# Shaping a helical minibinder against a Spo0A homolog

The starting design was a three-helix minibinder of 75 residues, set against a Stage 0 sporulation protein A homolog from the Terrabacteria group. All complexes described here were modeled, and the binding outcomes were predicted from them rather than measured.

Target sequence: MKIKVMITDDQRLMREGLKTILDLEDDLTVVQLCENGKDTLEKLPSVRPDVILMDIRMPIMDGVECTRIIKQQYPEVKILILTTFDDDEFIIDALKNGAVGYILKDLSSEKLVSSIRDAYKGNSIMQPEIAAKVISHISESINYSDFKSMNKDSQEISIISKEVNTKLKLTNREREILNLVGEGMSNTEIAKKLYISVGTVKNYISNLYSKLEVEDRSKLTLYAIKENSSN

Starting binder: MKLDDFKTKKSVLKYLMYALDLAEASDNKDEASMLINLIKAALKMIDNGEFGSPKFNKVFKVLFEFGESIRKKQQ

This is the structural model for those sequences.
Amino acid sequence: MKIKVMITDDQRLMREGLKTILDLEDDLTVVQLCENGKDTLEKLPSVRPDVILMDIRMPIMDGVECTRIIKQQYPEVKILILTTFDDDEFIIDALKNGAVGYILKDLSSEKLVSSIRDAYKGNSIMQPEIAAKVISHISESINYSDFKSMNKDSQEISIISKEVNTKLKLTNREREILNLVGEGMSNTEIAKKLYISVGTVKNYISNLYSKLEVEDRSKLTLYAIKENSSN
Amino acid sequence: MKLDDFKTKKSVLKYLMYALDLAEASDNKDEASMLINLIKAALKMIDNGEFGSPKFNKVFKVLFEFGESIRKKQQ
């Protein structure tokens, strides 16, 4: 059976983005989208989710008040807060009201999905720095490294693409395979086109990862797209 | 630019690179991060041979909406 997820966020595009990402997972399904806390409360009796992703700042009824009411009426529903780092006061209040934890809106899809699975199990989802704020009222020196890492990851994709172009020279065969990756071909399609084994293609792809200092197929493909456009 | 302009793997891949540049330049970290996640999802689906599937078309449609939202704000 799939984990039933409800998303409450006042931004339509964010609701659609979250649904799109979560519905790619075989064990998750988004069963309802809600625009604010009031909308969430109106739909809960008929939908009955396992986990709610609850934005904090929303018009009409915010996530702190909504969490309080839900935990009084539906204590089995797990509430996972969506937040930015400048919402610390609201995060603390929502956790006091019974939310199982929080996730950052700029978190990778992998961490978002794992957080929902952990919330479903009843595990607390809290970075140590935020937990310290909840317990001890120490606030200003915590969390910066986590937020910086996430922002760096987004910017790093673009920076890595640019820097790697200038550092490595590829063999003719490696460039040929890179170009085909940039055209969206799978390893099987490349193998067929070049009349070589899939294993040989995988070996060339592994060399490209090393030479271009890219971590996975997605980053290699982005590099190849930019290289093809430039040439 | 309209969604209907992107019918081929090549045109879609070119848009994905453009969208990555938009995300890099964006002041809206939440939208930029979601756009990056959607780009990664689209690329994985292309690599898995899912280009043009209903699932892929849904991912790309939402991706394109994020890209256009960010582009408008950068003007």

On binder helix 2, Met34 and Leu38 covered target Gly17, Leu18, Thr20 and Ile21, while Ser33 and Asn37 hydrogen-bonded to the target backbone between Asp106 and Ser109. On helix 3, Phe66 lay against target Leu13, Met14 and Gly17, and Glu65 formed a salt bridge with target Arg12.

Each variant was made from, and compared with, the best design so far, called the template. Residues belong to the binder unless assigned to the target.

## Helices 2 and 3 and the target's Asp106 loop

K2H/D47N/F66L was expected to reduce affinity. The variant could not be placed reliably on the target, so its contacts were unknown. Of the replaced residues, only Phe66 had made steady contact, which made the loss of its ring a plausible cause.

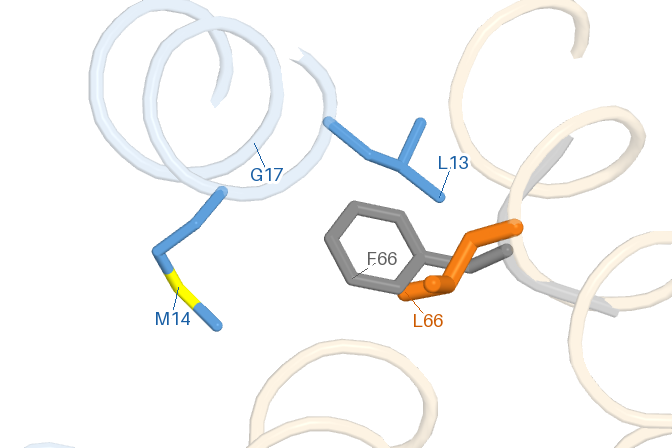
F66L, overlaid on the template's pose near target Leu13, Met14 and Gly17, with the old side chain gray, the new one orange and target residues blue. Throughout, dashed lines are the polar contacts of just the one model drawn; the text goes by what most predictions agree on, which may be fewer bonds.

K29R/D30A/L43V was expected to enhance affinity and became the template. Lys29 had only grazed target Asp106, whereas Arg29 formed a salt bridge with it. Ala30 preserved packing against target Lys105 while removing a negative charge near that same aspartate, and Val43 gained contact with target Thr221. Better charge pairing probably helped, although no substitution was tested alone.

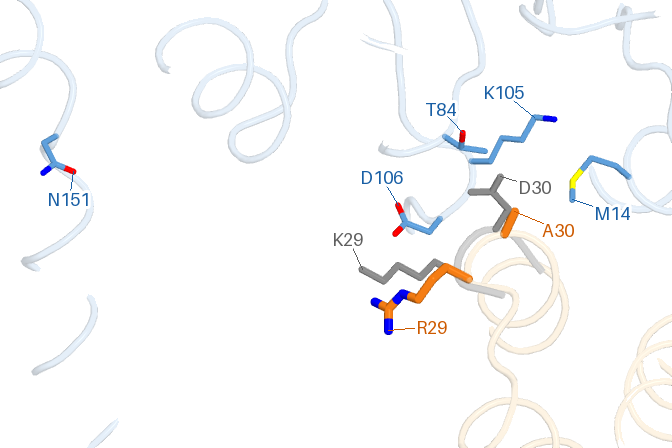
D30A and K29R with target Lys105, Asp106 and their neighbors.

For E24Y/A30E, the prediction was reduced affinity. Glu24 had scarcely reached the target, while Tyr24 packed against target Ile157, Ile160 and Ser161 and added backbone hydrogen bonds. Glu30 touched target Thr84 as well as Lys105. Returning an acid to this loop may have outweighed the added contacts.

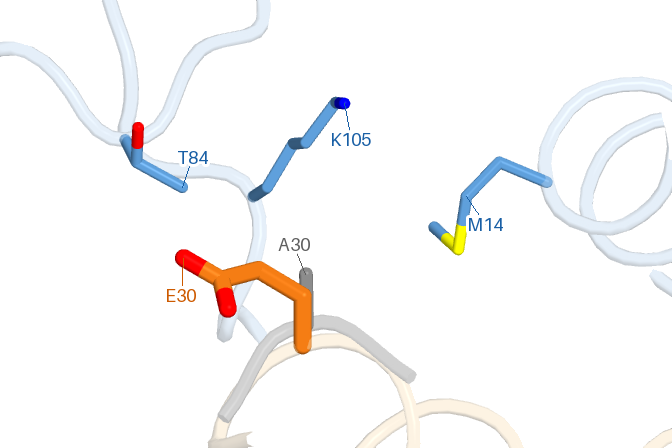
A30E beside target Met14, Thr84 and Lys105.

S33A/K73Q enhanced predicted affinity and was carried forward. Ala33 gave up serine's hydrogen bonds to the target backbone but still rested on target Asp106, and position 73 remained out of contact. The binder shifted, bringing its Leu13 against target Val164, Lys167 and Leu168. This new packing may have more than repaid the lost bonds.

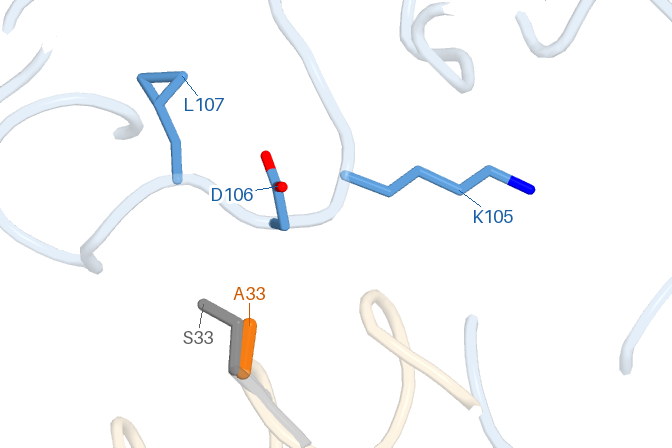
S33A near target Lys105, Asp106 and Leu107, with the earlier binder overlaid on the new pose.

## Helices 1 and 2 along the target's Val164 helix

M17H/D47Y/V59T was expected to reduce affinity sharply. His17 lost methionine's packing on target Ser161 and Val164, Tyr47 lost aspartate's salt bridge to target Lys167, and Thr59 kept target Thr20 but not Leu24. The pose moved and binder Leu13 disengaged, so the cost was probably shared.

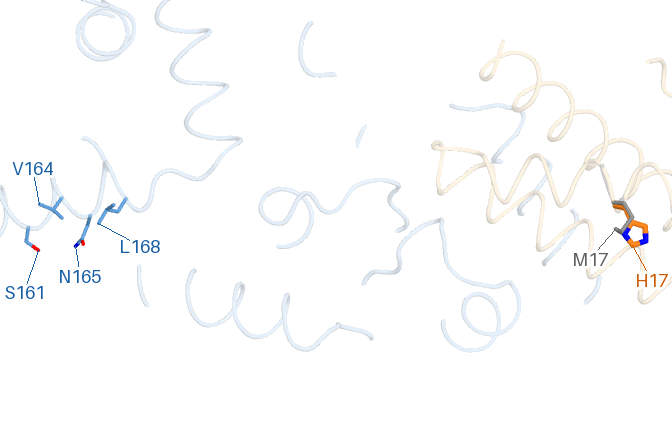
M17H with target Ser161, Val164, Asn165 and Leu168.

A large reduction in affinity was also predicted for K14L/I39A. Leu14 touched target Leu168 as lysine had, and Ala39 lost only a glancing contact with target Ile160. Elsewhere, Arg29 lost its salt bridge. These modest changes did not readily explain the size of the drop.

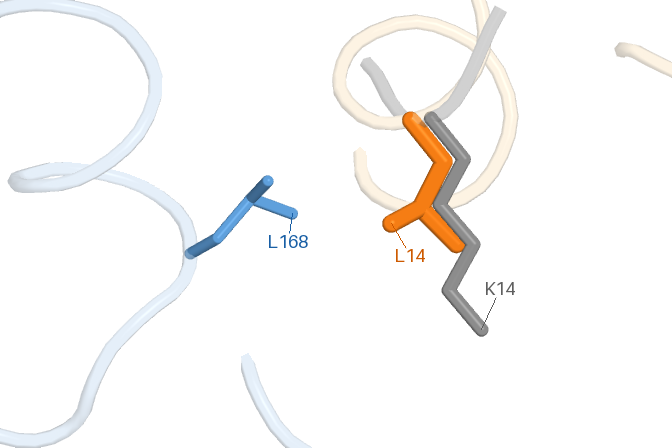
K14L beside target Leu168.

With L20H/M34Q/K40H, affinity was expected to fall. Leu20 had packed against target Ile157, Ile160 and Ser161, and Lys40 had paired with target Glu110 and Glu156. Neither histidine held a contact, consistent with a side chain more polar than leucine and, unlike lysine, mostly uncharged. In the shifted pose, position 34 also left target Gly17 and Leu18 for Met14.

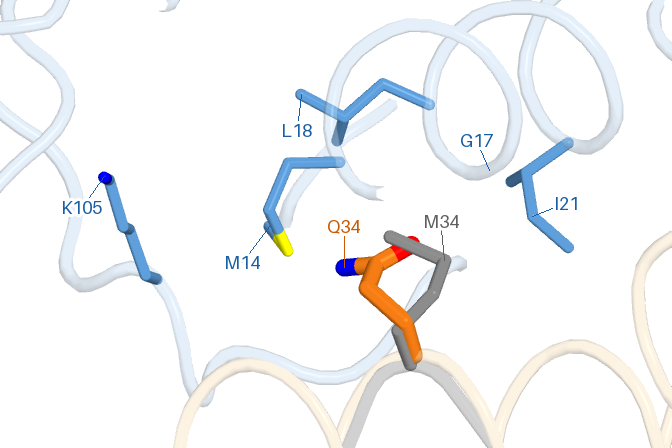
M34Q among target Met14, Gly17, Leu18 and Ile21.

K9S/L13F/A23L greatly reduced predicted affinity. Lys9 and Ala23 had been marginal to the interface, but Leu13 had sat against target Val164, Lys167 and Leu168. None of the replacements made steady contact, and Lys14 and Met17 lost packing as the binder moved. The phenyl ring may have fitted poorly in leucine's place.

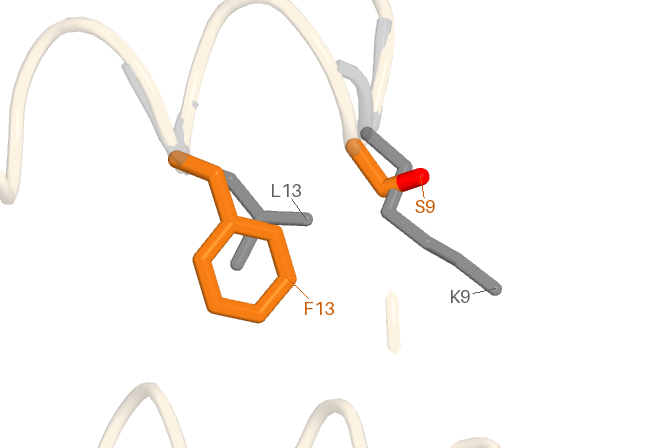
L13F and K9S, with the earlier binder overlaid on the new pose and no target residue close enough to draw.

## The surface around target Gly17 and Lys105

M34N/I46D was expected to reduce affinity severely, and no dependable pose emerged. Met34 had covered target Gly17 and Leu18, whereas Ile46 had only brushed target Lys167. Two polar replacements might have weakened either the interface or the binder's own fold.

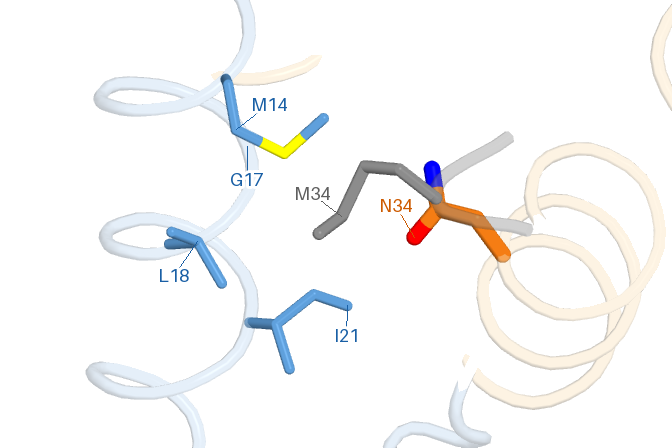
M34N, overlaid on the template's pose near target Met14, Gly17, Leu18 and Ile21.

Affinity was predicted to decline with K55Q/F66L. Gln55 lost lysine's contact with target Leu24, and Leu66 reached target Leu13 but no longer Met14 or Gly17. The shifted binder also lost the salt bridge from Lys58 to target Glu16. A glycine leaves a shallow hollow on a helix, which a broad ring may cover better than leucine can.

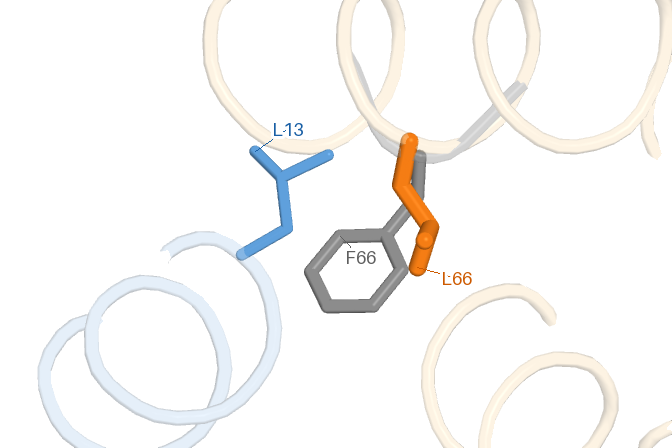
F66L beside target Leu13, with the earlier binder overlaid on the new pose.

T8H/D47Y/F66I brought a steep reduction in expected affinity. Like leucine, Ile66 retained only target Leu13. Tyr47 again forfeited the salt bridge to target Lys167, His8 lost a faint contact with target Glu213, and binder Leu13 came away as the pose changed. Both faces of the site therefore lost contacts.

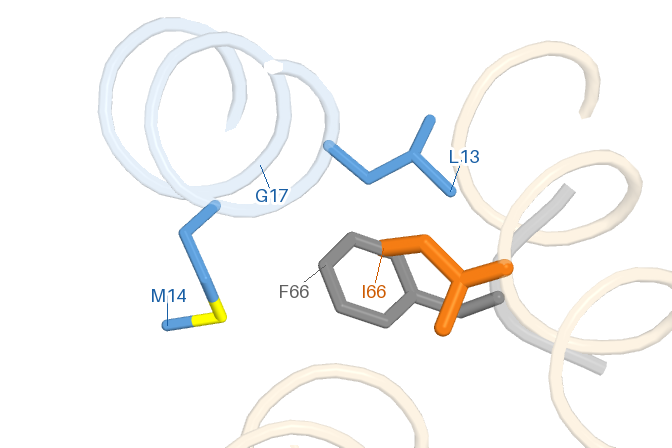
F66I with target Leu13, Met14 and Gly17.

A30D/E31V/K55V was expected to reduce affinity. Asp30 still met target Lys105, position 31 stayed peripheral, and Val55 only skimmed target Leu24, where lysine had packed. The binder moved and its Leu13 lost its packing. The result fitted the earlier suggestion that an acid was unwelcome at position 30.

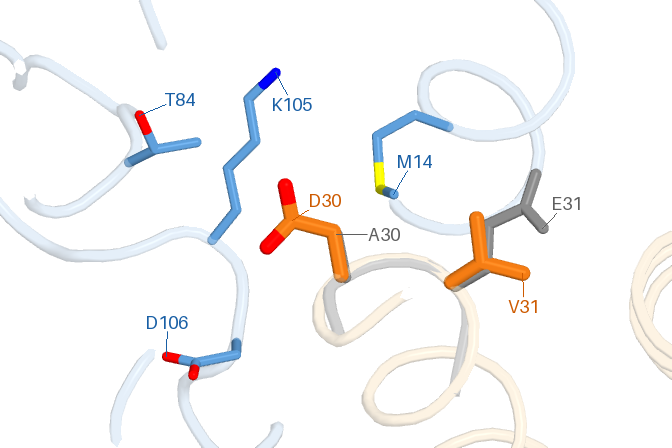
A30D and E31V near target Met14, Thr84, Lys105 and Asp106, with the earlier binder overlaid on the new pose.

## Helix 1 and the rim of the interface

For L13F/K40H/F66H, modeling indicated reduced affinity. The binder settled differently, with Phe13 leaving leucine's site for target Gly182, Gly184, Thr221 and Ile225. His40 exchanged two salt bridges for packing on target Ser218 and Leu222. His66 kept only target Leu13, adding a hydrogen bond to its backbone. The new contacts apparently did not compensate for the old.

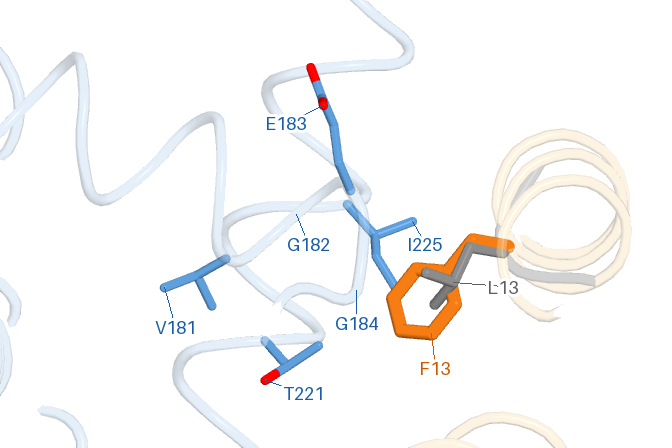
L13F near target Gly182, Gly184, Thr221 and Ile225, with the earlier binder overlaid on the new pose.

L13M/L20A/M34Q was expected to reduce affinity greatly. Neither Met13 nor Ala20 retained the leucines' contacts, and Gln34 again moved to target Met14. Binder Lys14 and Met17 also lost packing in the altered pose, suggesting that the two leucines had helped to seat helix 1.

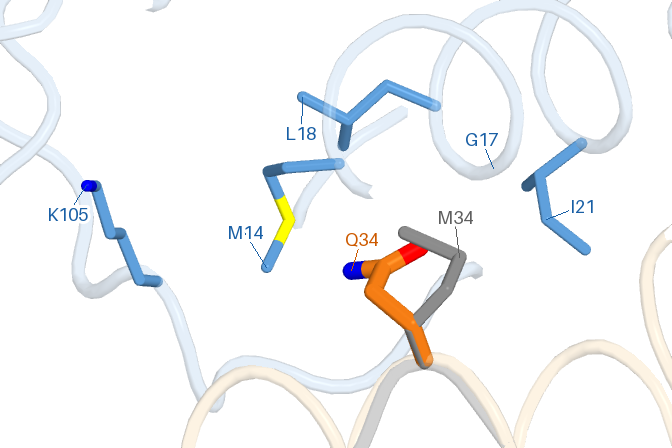
M34Q near target Met14, Gly17, Leu18 and Ile21, with the earlier binder overlaid on the new pose.

Predicted affinity fell with K14R/L16K/E24M. The original residues had touched target Leu168, Val164 (lightly) and Ile157, respectively. All three contacts disappeared as the binder shifted, along with those of its Leu13. A charge at position 16 may have disturbed the nonpolar face of helix 1.

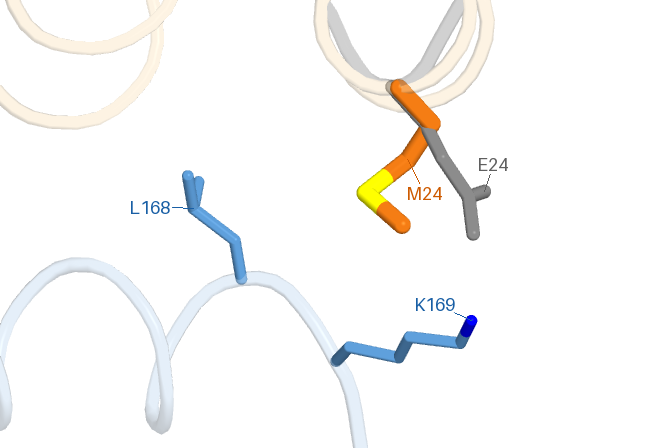
E24M with target Leu168 and Lys169, the earlier binder overlaid on the new pose.

D21K/D27A/E50K was expected to enhance affinity and became the template. None of these positions made steady contact before or after, and Lys55 lost its packing on target Leu24, so contacts did not explain the gain. Removing three acids and adding two lysines may have improved longer-range attraction to the target's acidic patches.

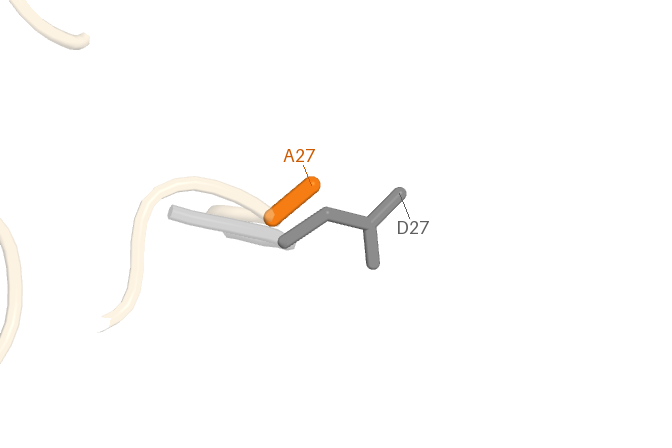
D27A, with no target residue close enough to draw.

K14R/E24G/I46V caused a large reduction in predicted affinity. Arg14 maintained contact with target Leu168, Val46 gained one with target Lys167, and Gly24 hardly reached target Ile157, where glutamate had packed. The contacts offered little explanation, although glycine could have destabilized helix 1.

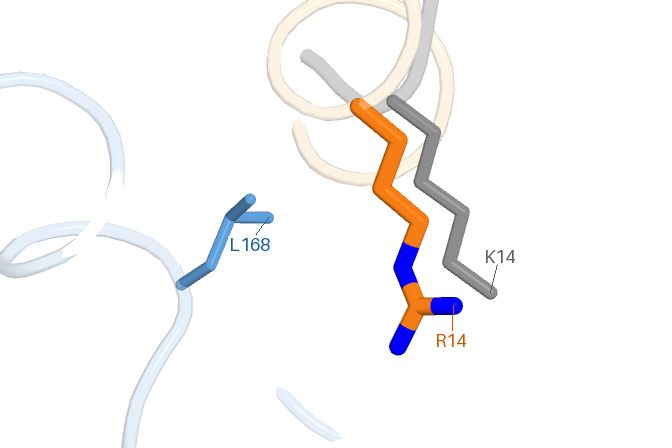
K14R beside target Leu168.

With L13F/A33Y/F66L, affinity was expected to drop steeply. In a rearranged complex, Phe13 left leucine's site for target Asp153, Ser154 and Ile157. Tyr33 touched target Leu168 in addition to Asp106, and Leu66 again held only target Leu13. Binder Arg29 and Asn37 each lost some packing, perhaps because tyrosine was too bulky for alanine's place between them.

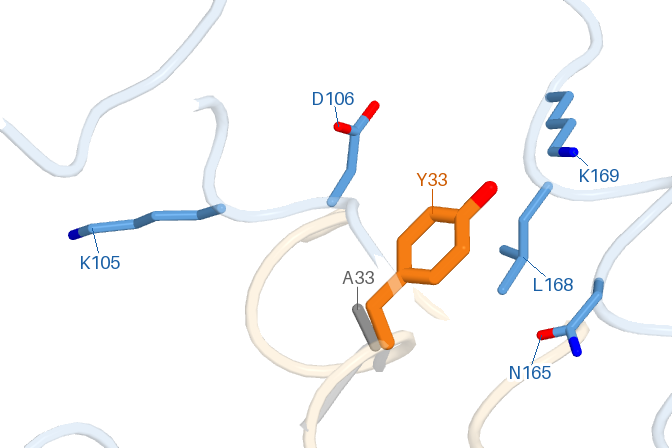
A33Y near target Lys105, Asp106 and Leu168, with the earlier binder overlaid on the new pose.

## The whole interface

The best design combined K29R/D30A/L43V, S33A/K73Q and D21K/D27A/E50K. Its interface was modeled with confidence, and its predicted affinity was far better than that of the starting design.

Final binder: MKLDDFKTKKSVLKYLMYALKLAEASANRAEAAMLINLIKAAVKMIDNGKFGSPKFNKVFKVLFEFGESIRKQQQ

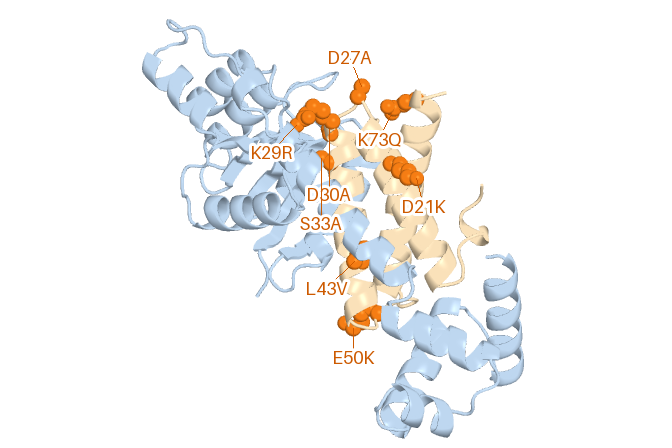
The final complex, with the target pale blue, the binder pale orange and side chains that differ from the start shown as orange spheres.

The predictions favored a binder that covered two largely nonpolar surfaces. Binder Leu13, Met17 and Leu20 followed the target helix from Ile160 to Leu168, while binder Met34, Leu38, Val59 and Phe66 covered the target helix from Leu13 to Leu24. At the target's Asp106 loop, the preferred arrangement was alanine at binder positions 30 and 33, Arg29 paired with the aspartate, and Asn37 bonded to the backbone.

Complementary charges bordered these surfaces. Binder Lys40 met target Glu110 and Glu156, and binder Asp47, Lys58 and Glu65 met target Lys167, Glu16 and Arg12, respectively. A less acidic surface outside the interface was also favored.

Because substitutions came in groups, the preferences of single positions remained inferences. The predictions repeatedly disfavored variants that placed an acid at position 30 or a polar amide at 34, removed the charge at 40 or 47, or replaced Lys14, Leu20 or Glu24. At Leu13 and Phe66, even other hydrophobic residues appeared only in poorer variants, suggesting that this target called for a particular side-chain shape as well as nonpolar character.